The target is a type II toxin-antitoxin system mRNA interferase toxin of the RelE/StbE family, from Candidatus Shapirobacteria.

Target sequence, possibly one domain of the protein: MVEIVFSKTFCKFYSDRIFHSLKLSDRFVEQVKLFSRNSSSPFLADHQLQGEMKKYRAFSVTSDIRIIYQIIGDQTVRFVDTSTHEQVYGK

Starting antibody Fv, with heavy (HC) and light (LC) chains each numbered sequentially: VH: QVQLVQSGAEVKKPGASVKVSCKASGYSVTFYNIHWVRQAPGQGLEWMGRIGPLLGLTKYAPRLQDRVTMTRDTSTSTVYMELSSLRSEDTAVYYCARLMFETDDAYWGQGTTVTVSS VL: DVVMTQSPLSLPVTLGQPASISCKSSQSLVDSDDDNPLHWFQQRPGQSPRRLIYKVSNRDSGVPDRFSGSGSGTDFTLKISRVEAEDVGVYYCMQSLQEPLTFGQGTRLEIK

Here is the predicted structure of the unmutated complex.
């Protein structure tokens, strides 16, 4: 099981963008559980980011929302950012 | 098997506080929203609030926001609901519930009767 | 707050006959994913509530298939195809589109 630590930036964005929506909060929990047990699951759509972000990976919470994370140790990751549909795409 | 076991019945005077516990077995409270719902005698259900996964953030019903506090102890897998400045209309059965609305995951505690009388 | 209104509030039914409970919301429950977060709960006498159906029509595990849900927008229905003695209790609809989460007043189902 992967250990997860949260950056201060992640905590702020989770509080602002995900927690307010019960649907997003429930979906977030399901995806984080799946990630911690099997990060290669196709339901996560886990992938490395490109360019200046190449030290980061992302997986999906919904079609529009993803978790940005960094591997920081053997079986340890840091969640560094999350984006919501509204805040990323302005829809 | 997932179970939510609540603390026993309480009798309180107006103006006092009550703290109800809800102990989870078979899982960690860290991974779920835990909701609190109350039911006055002969009445329907009223949502009081939730304590969220991971960070333990809370959201309260506006009617109760000034008087309710929800906390948790992850080491004992227990959540708490405290209601202050009790009034007679706070007499109810108080339920904790693990409710997911995107899956078939729903579990309720047995309820805790709180009676507020002078 | 979203107001949930159930009808009827009292529902006497002959054993083995169908039953139908209506739930109406004061505003549309359609969310941005075209889901309707409308759920049904049963409370048998002296027991905690039990969820029957989530998101209109999805039965929870262990719920008999004689229970079904339908509807969208503001109008929702719970149906019991053949009422059994164990179905006695109060039925609540509840919305989770926005907080505070709100329940209908309840429909008391009794065998006549």
């Amino acid at each position: 099981m992967v250990e997860i630590v949260f950056s201060k930036t992640f905590c702020k964005f989770y509080s602002d963008r995900i927690f307010h929506s019960l649907k997003l909060s429930d979906r977030f929990v399901e995806q984080v559980k799946l990630f911690s047990r099997n990060s290669s699951s196709p339901f996560l759509a886990d992938h490395q980011l490109q360019g200046e972000m190449k030290k980061y990976r992302a997986f999906s919470v919904t079609s529009d929302i993803r978790i940005i994370y960094q591997i920081i140790g053997d079986q340890t990751v840091r969640f560094v950012d999350t984006s919501t549909h509204e805040q990323v795409y302005g829809k | 098997q997932v179970q939510l076991v609540q603390s026993g019945a309480e009798v309180k005077k107006p103006g006092a506080s009550v703290k109800v516990s809800c102990k989870a077995s078979g899982y960690s409270v860290t991974f779920y929203n835990i909701h609190w719902v109350r039911q006055a005698p002969g009445q329907g259900l009223e949502w009081m609030g939730r304590i969220g996964p991971l960070l333990g953030l809370t959201k309260y019903a506006p009617r109760l926001q000034d008087r309710v506090t929800m906390t948790r102890d992850t080491s004992t897998s227990t959540v708490y609901m405290e209601l202050s400045s009790l009034r007679s209309e706070d007499t109810a059965v108080y339920y904790c519930a693990r409710l997911m609305f995107e899956t078939d995951d729903a579990y309720w505690g047995q309820g805790t009767t709180v009676t507020v009388s002078s | 707050d979203v107001v949930m209104t159930q009808s009827p509030l009292s529902l006497p039914v002959t054993l083995g006959q169908p039953a139908s409970i209506s739930c109406k919301s004061s505003q549309s429950l359609v969310d941005s994913d075209d889901d309707n977060p409308l759920h049904w709960f049963q409370q048998r006498p002296g027991q905690s509530p039990r969820r029957l159906i989530y998101k209109v029509s999805n039965r929870d595990s262990g719920v008999p298939d004689r229970f079904s849900g339908s509807g969208s927008g503001t109008d929702f229905t719970l149906k019991i195809s053949r009422v059994e003695a164990e179905d006695v209790g109060v039925y609540y609809c509840m919305q989770s589109l926005q907080e505070p989460l709100t329940f209908g007043q309840g429909t008391r189902l009794e065998i006549k």

Nothing here was measured, and all structures and effects on binding are a model's predictions.

Trial 1 made HC Gly52Ala in CDR-H2, which was predicted to strengthen binding. Glycine had only grazed target Phe19, whereas alanine packed against it, so the added methyl group probably filled a small gap beside the ring. Elsewhere, HC Glu102 and HC Thr103 gained contact with target Asp26 and Glu30 respectively, while HC Pro53 left target Val29. This design became the current lead.

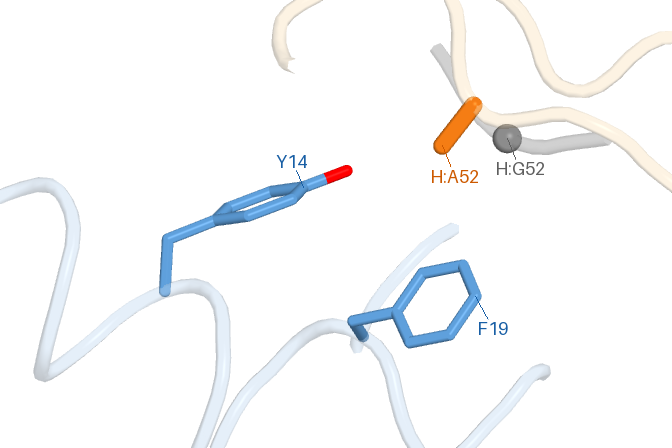
HC Gly52Ala, with the old residue in gray, the new one in orange and target Tyr14 and Phe19 in blue. Throughout, dashed lines are the polar contacts of just the one model drawn; the text goes by what most predictions agree on, which may be fewer bonds.

Trial 2 combined HC Leu55Ser and HC Leu57Ala in the same loop, and the design was predicted to bind better. HC Leu55 had rested on target Cys11 and Tyr14; serine kept the cysteine contact and hydrogen-bonded to target Ser15. HC Leu57 had spanned target Tyr14, Ser15 and Phe19, of which alanine retained only Phe19.

HC Ala52 now reached target Tyr14, and HC Leu54 reached target Phe10 and Cys11, although HC Asn33 lost its hydrogen bond to target Ser25. Removing bulk may have let the loop settle against the target helix, but neither mutation could be credited alone. Both were carried forward.

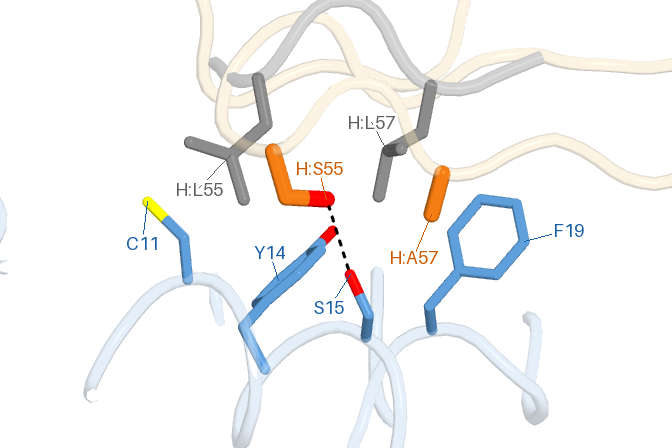
HC Leu55Ser and HC Leu57Ala beside target Cys11, Tyr14, Ser15 and Phe19.

In trial 3, HC Thr30Leu in CDR-H1 left predicted binding about the same. Threonine had made no consistent contact, while leucine lay against target Phe6. The pairing was chemically reasonable, yet the extra hydrophobic contact brought no clear benefit, and the current lead kept threonine.

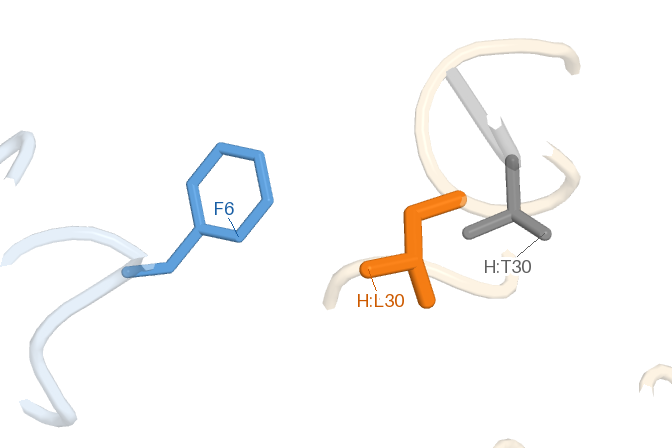
HC Thr30Leu beside target Phe6.

Trial 4 introduced HC Ala57Tyr, which was predicted to weaken binding. Tyrosine preserved the contact with target Phe19 and added one with target Ser15. However, HC Ser55 lost its hydrogen bond to that serine, HC Leu54 left target Cys11, and HC Phe31 left target Phe28. The large ring seemed to gain its contact at the expense of the surrounding fit, and alanine stayed.

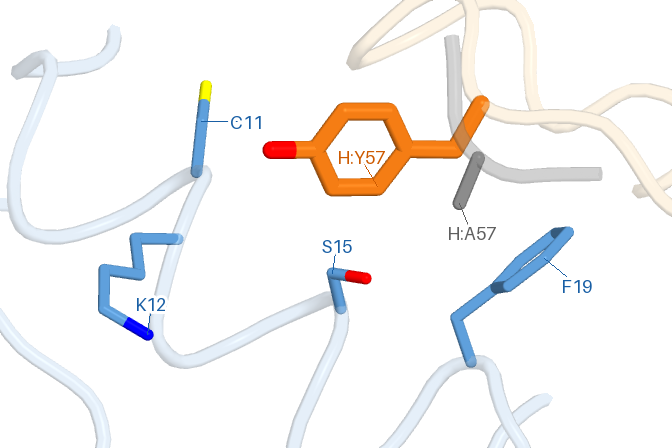
HC Ala57Tyr with target Cys11, Lys12, Ser15 and Phe19.

With HC Ala52Gly, the design in trial 5 was less likely to bind, by the model. Alanine had packed against target Tyr14 and Phe19, but glycine merely brushed the latter. HC Leu54 and HC Ser55 also lost target Cys11. Gains elsewhere, including a restored hydrogen bond from HC Asn33 to target Ser25, apparently did not compensate. The methyl group thus seemed to matter in the trimmed loop too, and it was retained.

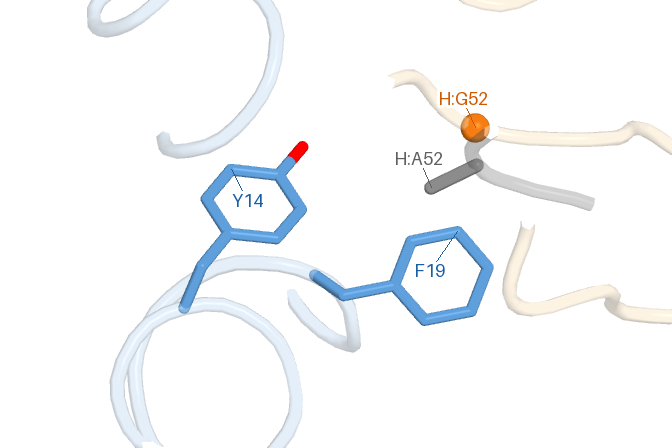
HC Ala52Gly beside target Tyr14 and Phe19.

Trial 6 paired HC Ala57Leu with LC Asp35Lys in CDR-L1, and the result was predicted to bind worse. Leucine extended beyond target Phe19 to Tyr14 and Ser15, while HC Leu54 lost target Phe10 and Cys11. LC Asp35 had formed a salt bridge with target Lys23, and its replacement, now sharing that residue's positive charge, found no steady partner. Crowding, charge reversal or both could have been responsible. Neither mutation was kept.

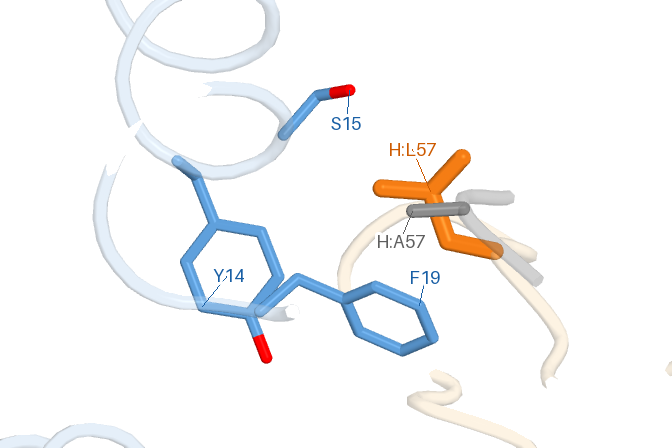
HC Ala57Leu with target Tyr14, Ser15 and Phe19.

Trial 7 made HC Arg50Val in CDR-H2 and HC Leu99Arg in CDR-H3, together predicted to weaken binding. HC Arg50 had hydrogen-bonded to the backbone of target Phe19 and lain against both that residue and target Leu22. Valine, short and nonpolar, kept only the leucine contact.

HC Leu99 had scarcely reached target Asp26. Arginine formed a salt bridge with it and touched target Val29, but also brought positive charge near target Lys33, while HC Met100 lost target Asp26 and Val29. The new salt bridge therefore came with several possible costs, which this trial could not separate. The current lead was unchanged.

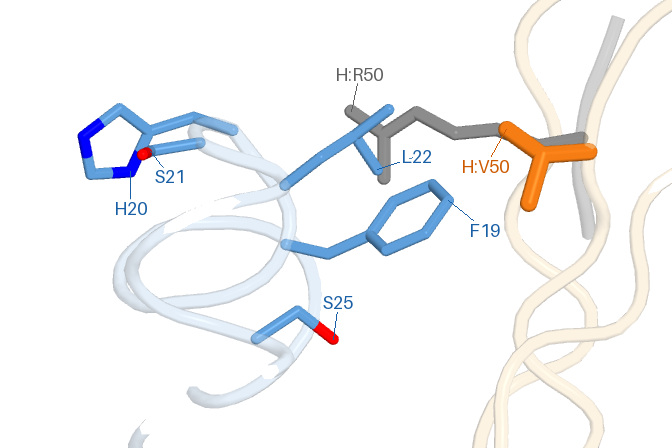
HC Arg50Val with target Phe19, His20, Ser21, Leu22 and Ser25.

In trial 8, HC Lys59Tyr in CDR-H2 made little difference to predicted binding. Both side chains leaned on target Phe19, suggesting that lysine's hydrocarbon stem served about as well as an aromatic ring. Lysine remained.

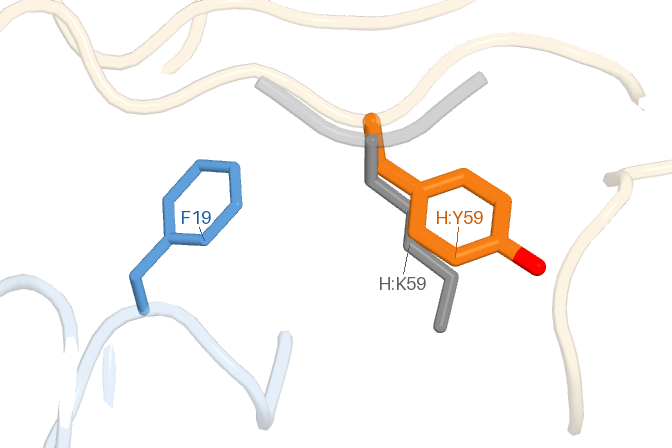
HC Lys59Tyr beside target Phe19.

Trial 9 joined HC Phe31Leu in CDR-H1 with HC Ser55Asp, and the design was predicted to bind about as well as the current lead. Leucine covered the same target residues as phenylalanine: Phe6, Phe28 and Val32. Aspartate kept serine's contact with target Cys11 and hydrogen bond to target Ser15, adding a bond to that residue's backbone and contact with target Tyr14. These additions yielded no net gain for the pair, which was not adopted.

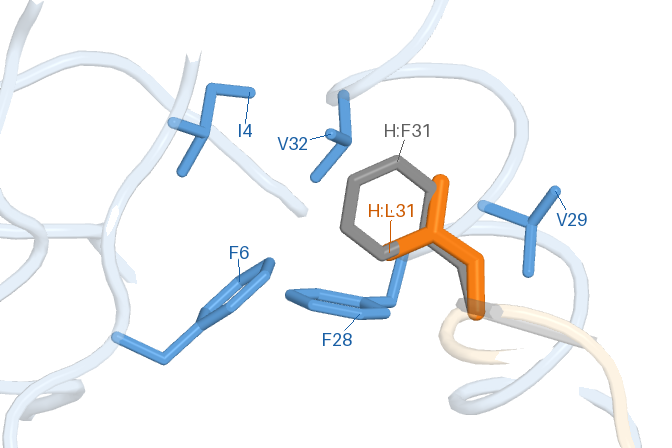
HC Phe31Leu among target Ile4, Phe6, Phe28, Val29 and Val32.

Trial 10 combined HC Ala52Gly and HC Ala57Leu, making binding less likely, by the model. Glycine gave up alanine's packing against target Tyr14 and Phe19, while leucine touched target Ser15 as well as Phe19. HC Leu54 and HC Ser55 lost target Cys11, and the latter also lost its hydrogen bond to target Ser15. Bulk at HC position 57 apparently could not replace the methyl group at HC position 52, and both alanines stayed.

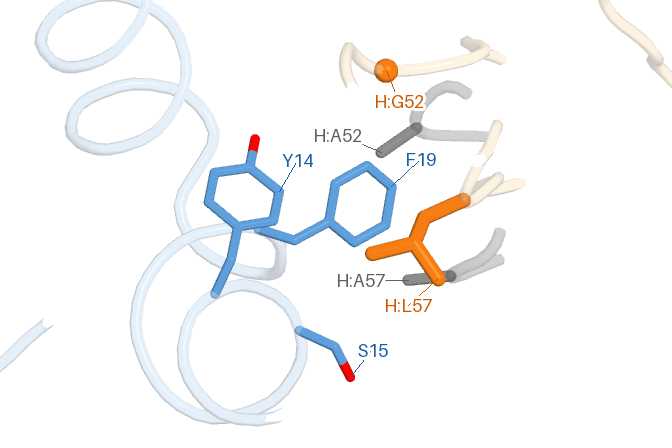
HC Ala52Gly and HC Ala57Leu with target Tyr14, Ser15 and Phe19.

Trial 11 paired HC Phe31Leu with HC Asn33His, both in CDR-H1, and was predicted to strengthen binding. Leucine again preserved the contacts with target Phe6, Phe28 and Val32. Asparagine had only skimmed target Tyr14, Phe19 and Ser25, whereas histidine hydrogen-bonded to the tyrosine and serine and packed against the phenylalanine. The new contacts made histidine a plausible source of the gain, although that mutation was not tested alone. Both mutations entered the current lead.

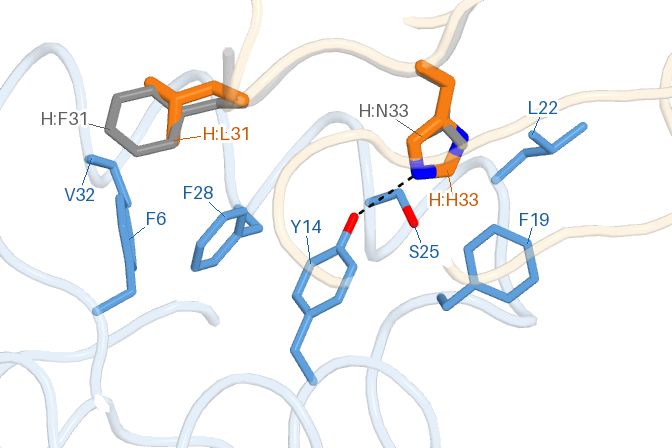
HC Phe31Leu and HC Asn33His with target Phe6, Tyr14, Phe19, Ser25, Phe28 and Val32.

In trial 12, HC His33Val left the design about as likely to bind, by the model. Valine retained the packing against target Phe19 but could not hydrogen-bond to target Tyr14 or Ser25, and HC Leu54 lost target Phe10. This suggested that filling the space beside target Phe19 mattered more than histidine's hydrogen bonds. With no gain from the change, histidine stayed.

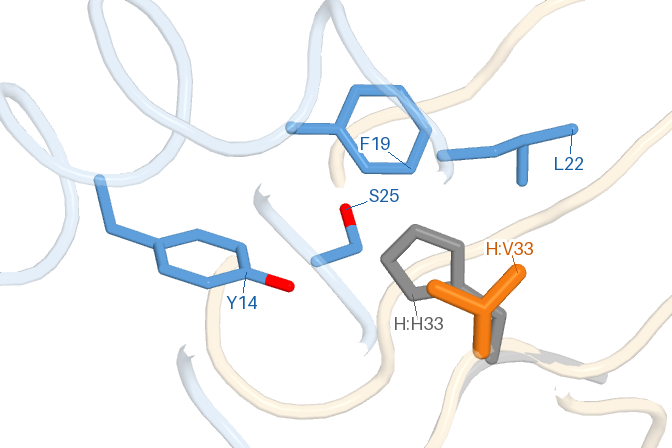
HC His33Val with target Tyr14, Phe19, Leu22 and Ser25.

Trial 13 made LC Glu99Ile in CDR-L3, with essentially no effect on predicted binding. Glutamate had only grazed target Leu22, and isoleucine made no lasting contact. The position was probably too peripheral for its chemistry to matter much, and the mutation was set aside.

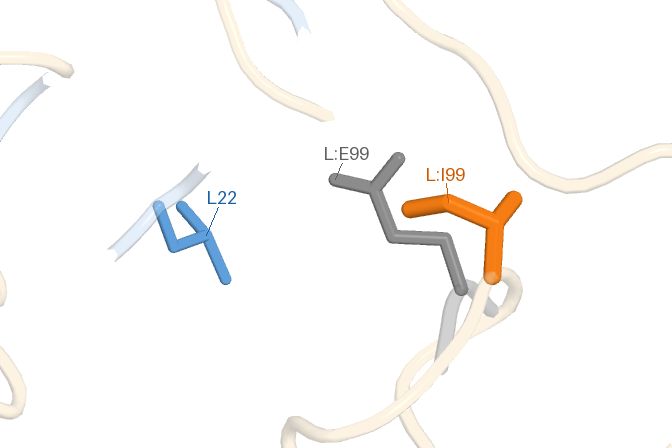
LC Glu99Ile and target Leu22.

Trial 14 combined HC Met100Leu in CDR-H3 with LC Ser96Thr in CDR-L3, and predicted binding held roughly steady. Leucine kept methionine's contacts with target Asp26 and Val29 but not with target Glu30. Threonine, like serine, hardly reached target Leu22. These conservative changes appeared to be tolerated together, but neither was carried forward.

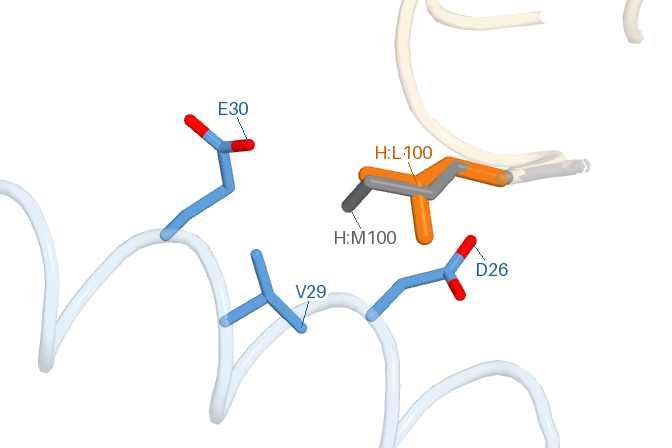
HC Met100Leu beside target Asp26, Val29 and Glu30.

In trial 15, HC Glu102Trp in CDR-H3 was predicted to bind about equally well. Tryptophan kept glutamate's contacts with target Lys23 and Asp26 and added target Leu22. Both residues hydrogen-bonded to target Asp26 through their own backbone, which may explain why such different side chains were interchangeable. The current lead kept glutamate.

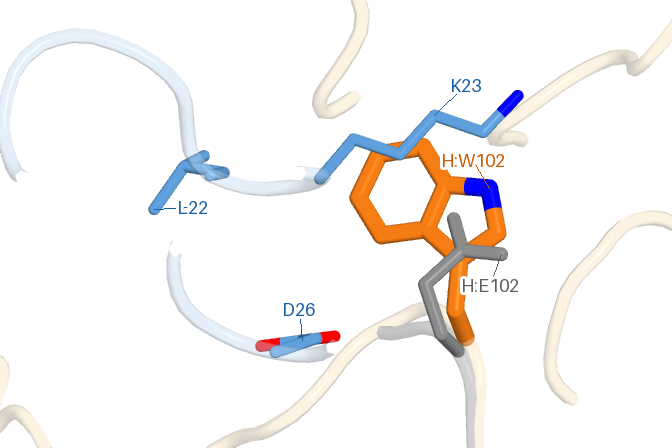
HC Glu102Trp with target Leu22, Lys23 and Asp26.

Trial 16 introduced HC Thr30Ile and HC Ser55Leu, and the design was predicted to bind worse. Threonine rested on target Phe6 in the current lead, but isoleucine only brushed it. Leucine touched target Tyr14 and Ser15, giving up serine's hydrogen bond to the latter and its contact with target Cys11. HC Leu31 also lost target Phe6 and Phe28, and HC Ala52 lost target Tyr14. Crowding at HC position 55 would agree with trial 2, though isoleucine may have contributed. Both mutations were dropped.

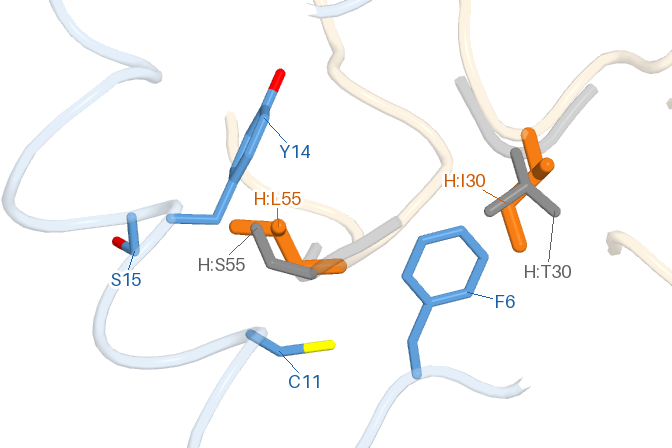
HC Thr30Ile and HC Ser55Leu with target Phe6, Cys11, Tyr14 and Ser15.

Trial 17 made HC Ala52Leu, which was predicted to weaken binding. Leucine contacted target Tyr14 and Phe19, as alanine had. Despite some added packing elsewhere, hydrogen bonds were lost from HC His33 to target Tyr14 and from HC Tyr32 to target Lys33, and HC Thr30 left target Phe6. Since glycine had also fared worse, the space seemed to suit a methyl group, and alanine was kept.

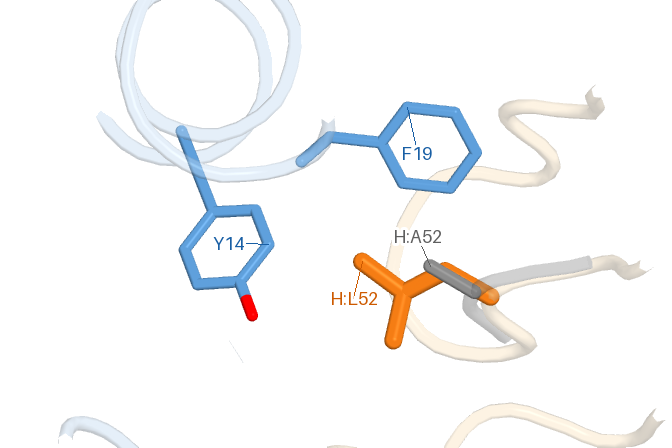
HC Ala52Leu beside target Tyr14 and Phe19.

The best design overall came from trial 11 and was predicted to bind far better than the start, with a confidently modelled interface. It carried HC Phe31Leu, Asn33His, Gly52Ala, Leu55Ser and Leu57Ala, and an unchanged LC.

Final design: VH: QVQLVQSGAEVKKPGASVKVSCKASGYSVTLYHIHWVRQAPGQGLEWMGRIAPLSGATKYAPRLQDRVTMTRDTSTSTVYMELSSLRSEDTAVYYCARLMFETDDAYWGQGTTVTVSS VL: DVVMTQSPLSLPVTLGQPASISCKSSQSLVDSDDDNPLHWFQQRPGQSPRRLIYKVSNRDSGVPDRFSGSGSGTDFTLKISRVEAEDVGVYYCMQSLQEPLTFGQGTRLEIK

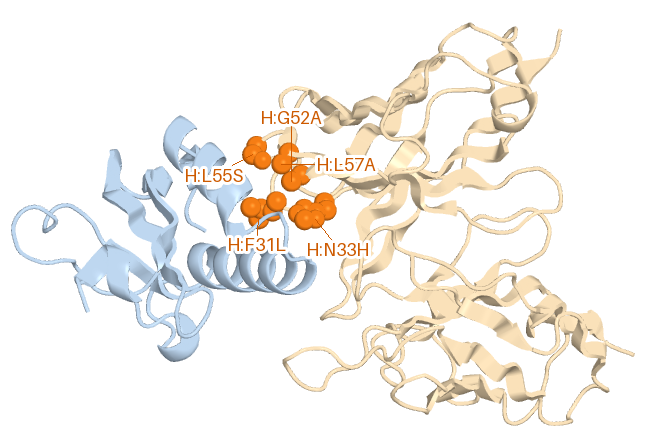
The final complex, with the target in pale blue, the binder in pale orange and the side chains that differ from the start as orange spheres.

The predictions favored a close fit to the target's aromatic surface. HC Leu54 covered target Phe6, Phe10, Cys11, Tyr14 and Phe28, and a hydrophobic residue at HC position 31 covered target Phe6, Phe28 and Val32. Nearby, the model preferred alanine at HC positions 52 and 57, a small polar residue at HC position 55 to hydrogen-bond with target Ser15, and histidine or valine at HC position 33 against target Phe19.

Around this core, the favored designs kept HC Arg50 bonded to the backbone of target Phe19, HC Tyr32 to target Lys33, and the CDR-H3 backbone to target Asp26. HC Phe101 and LC Leu101 gave target Leu22 hydrophobic partners, while LC Asp31, Asp33 and Asp35 met target Lys23 with negative charge.

The clearest things to avoid, by the model, were glycine or leucine at HC position 52 and tyrosine at HC position 57. Paired mutations also argued, less directly, against leucine at HC positions 55 and 57, lysine at LC position 35, and removing HC Arg50 while adding arginine at HC position 99. Overall, the predictions favored side chains sized to preserve their neighbors' contacts over larger ones that simply touched more of the target.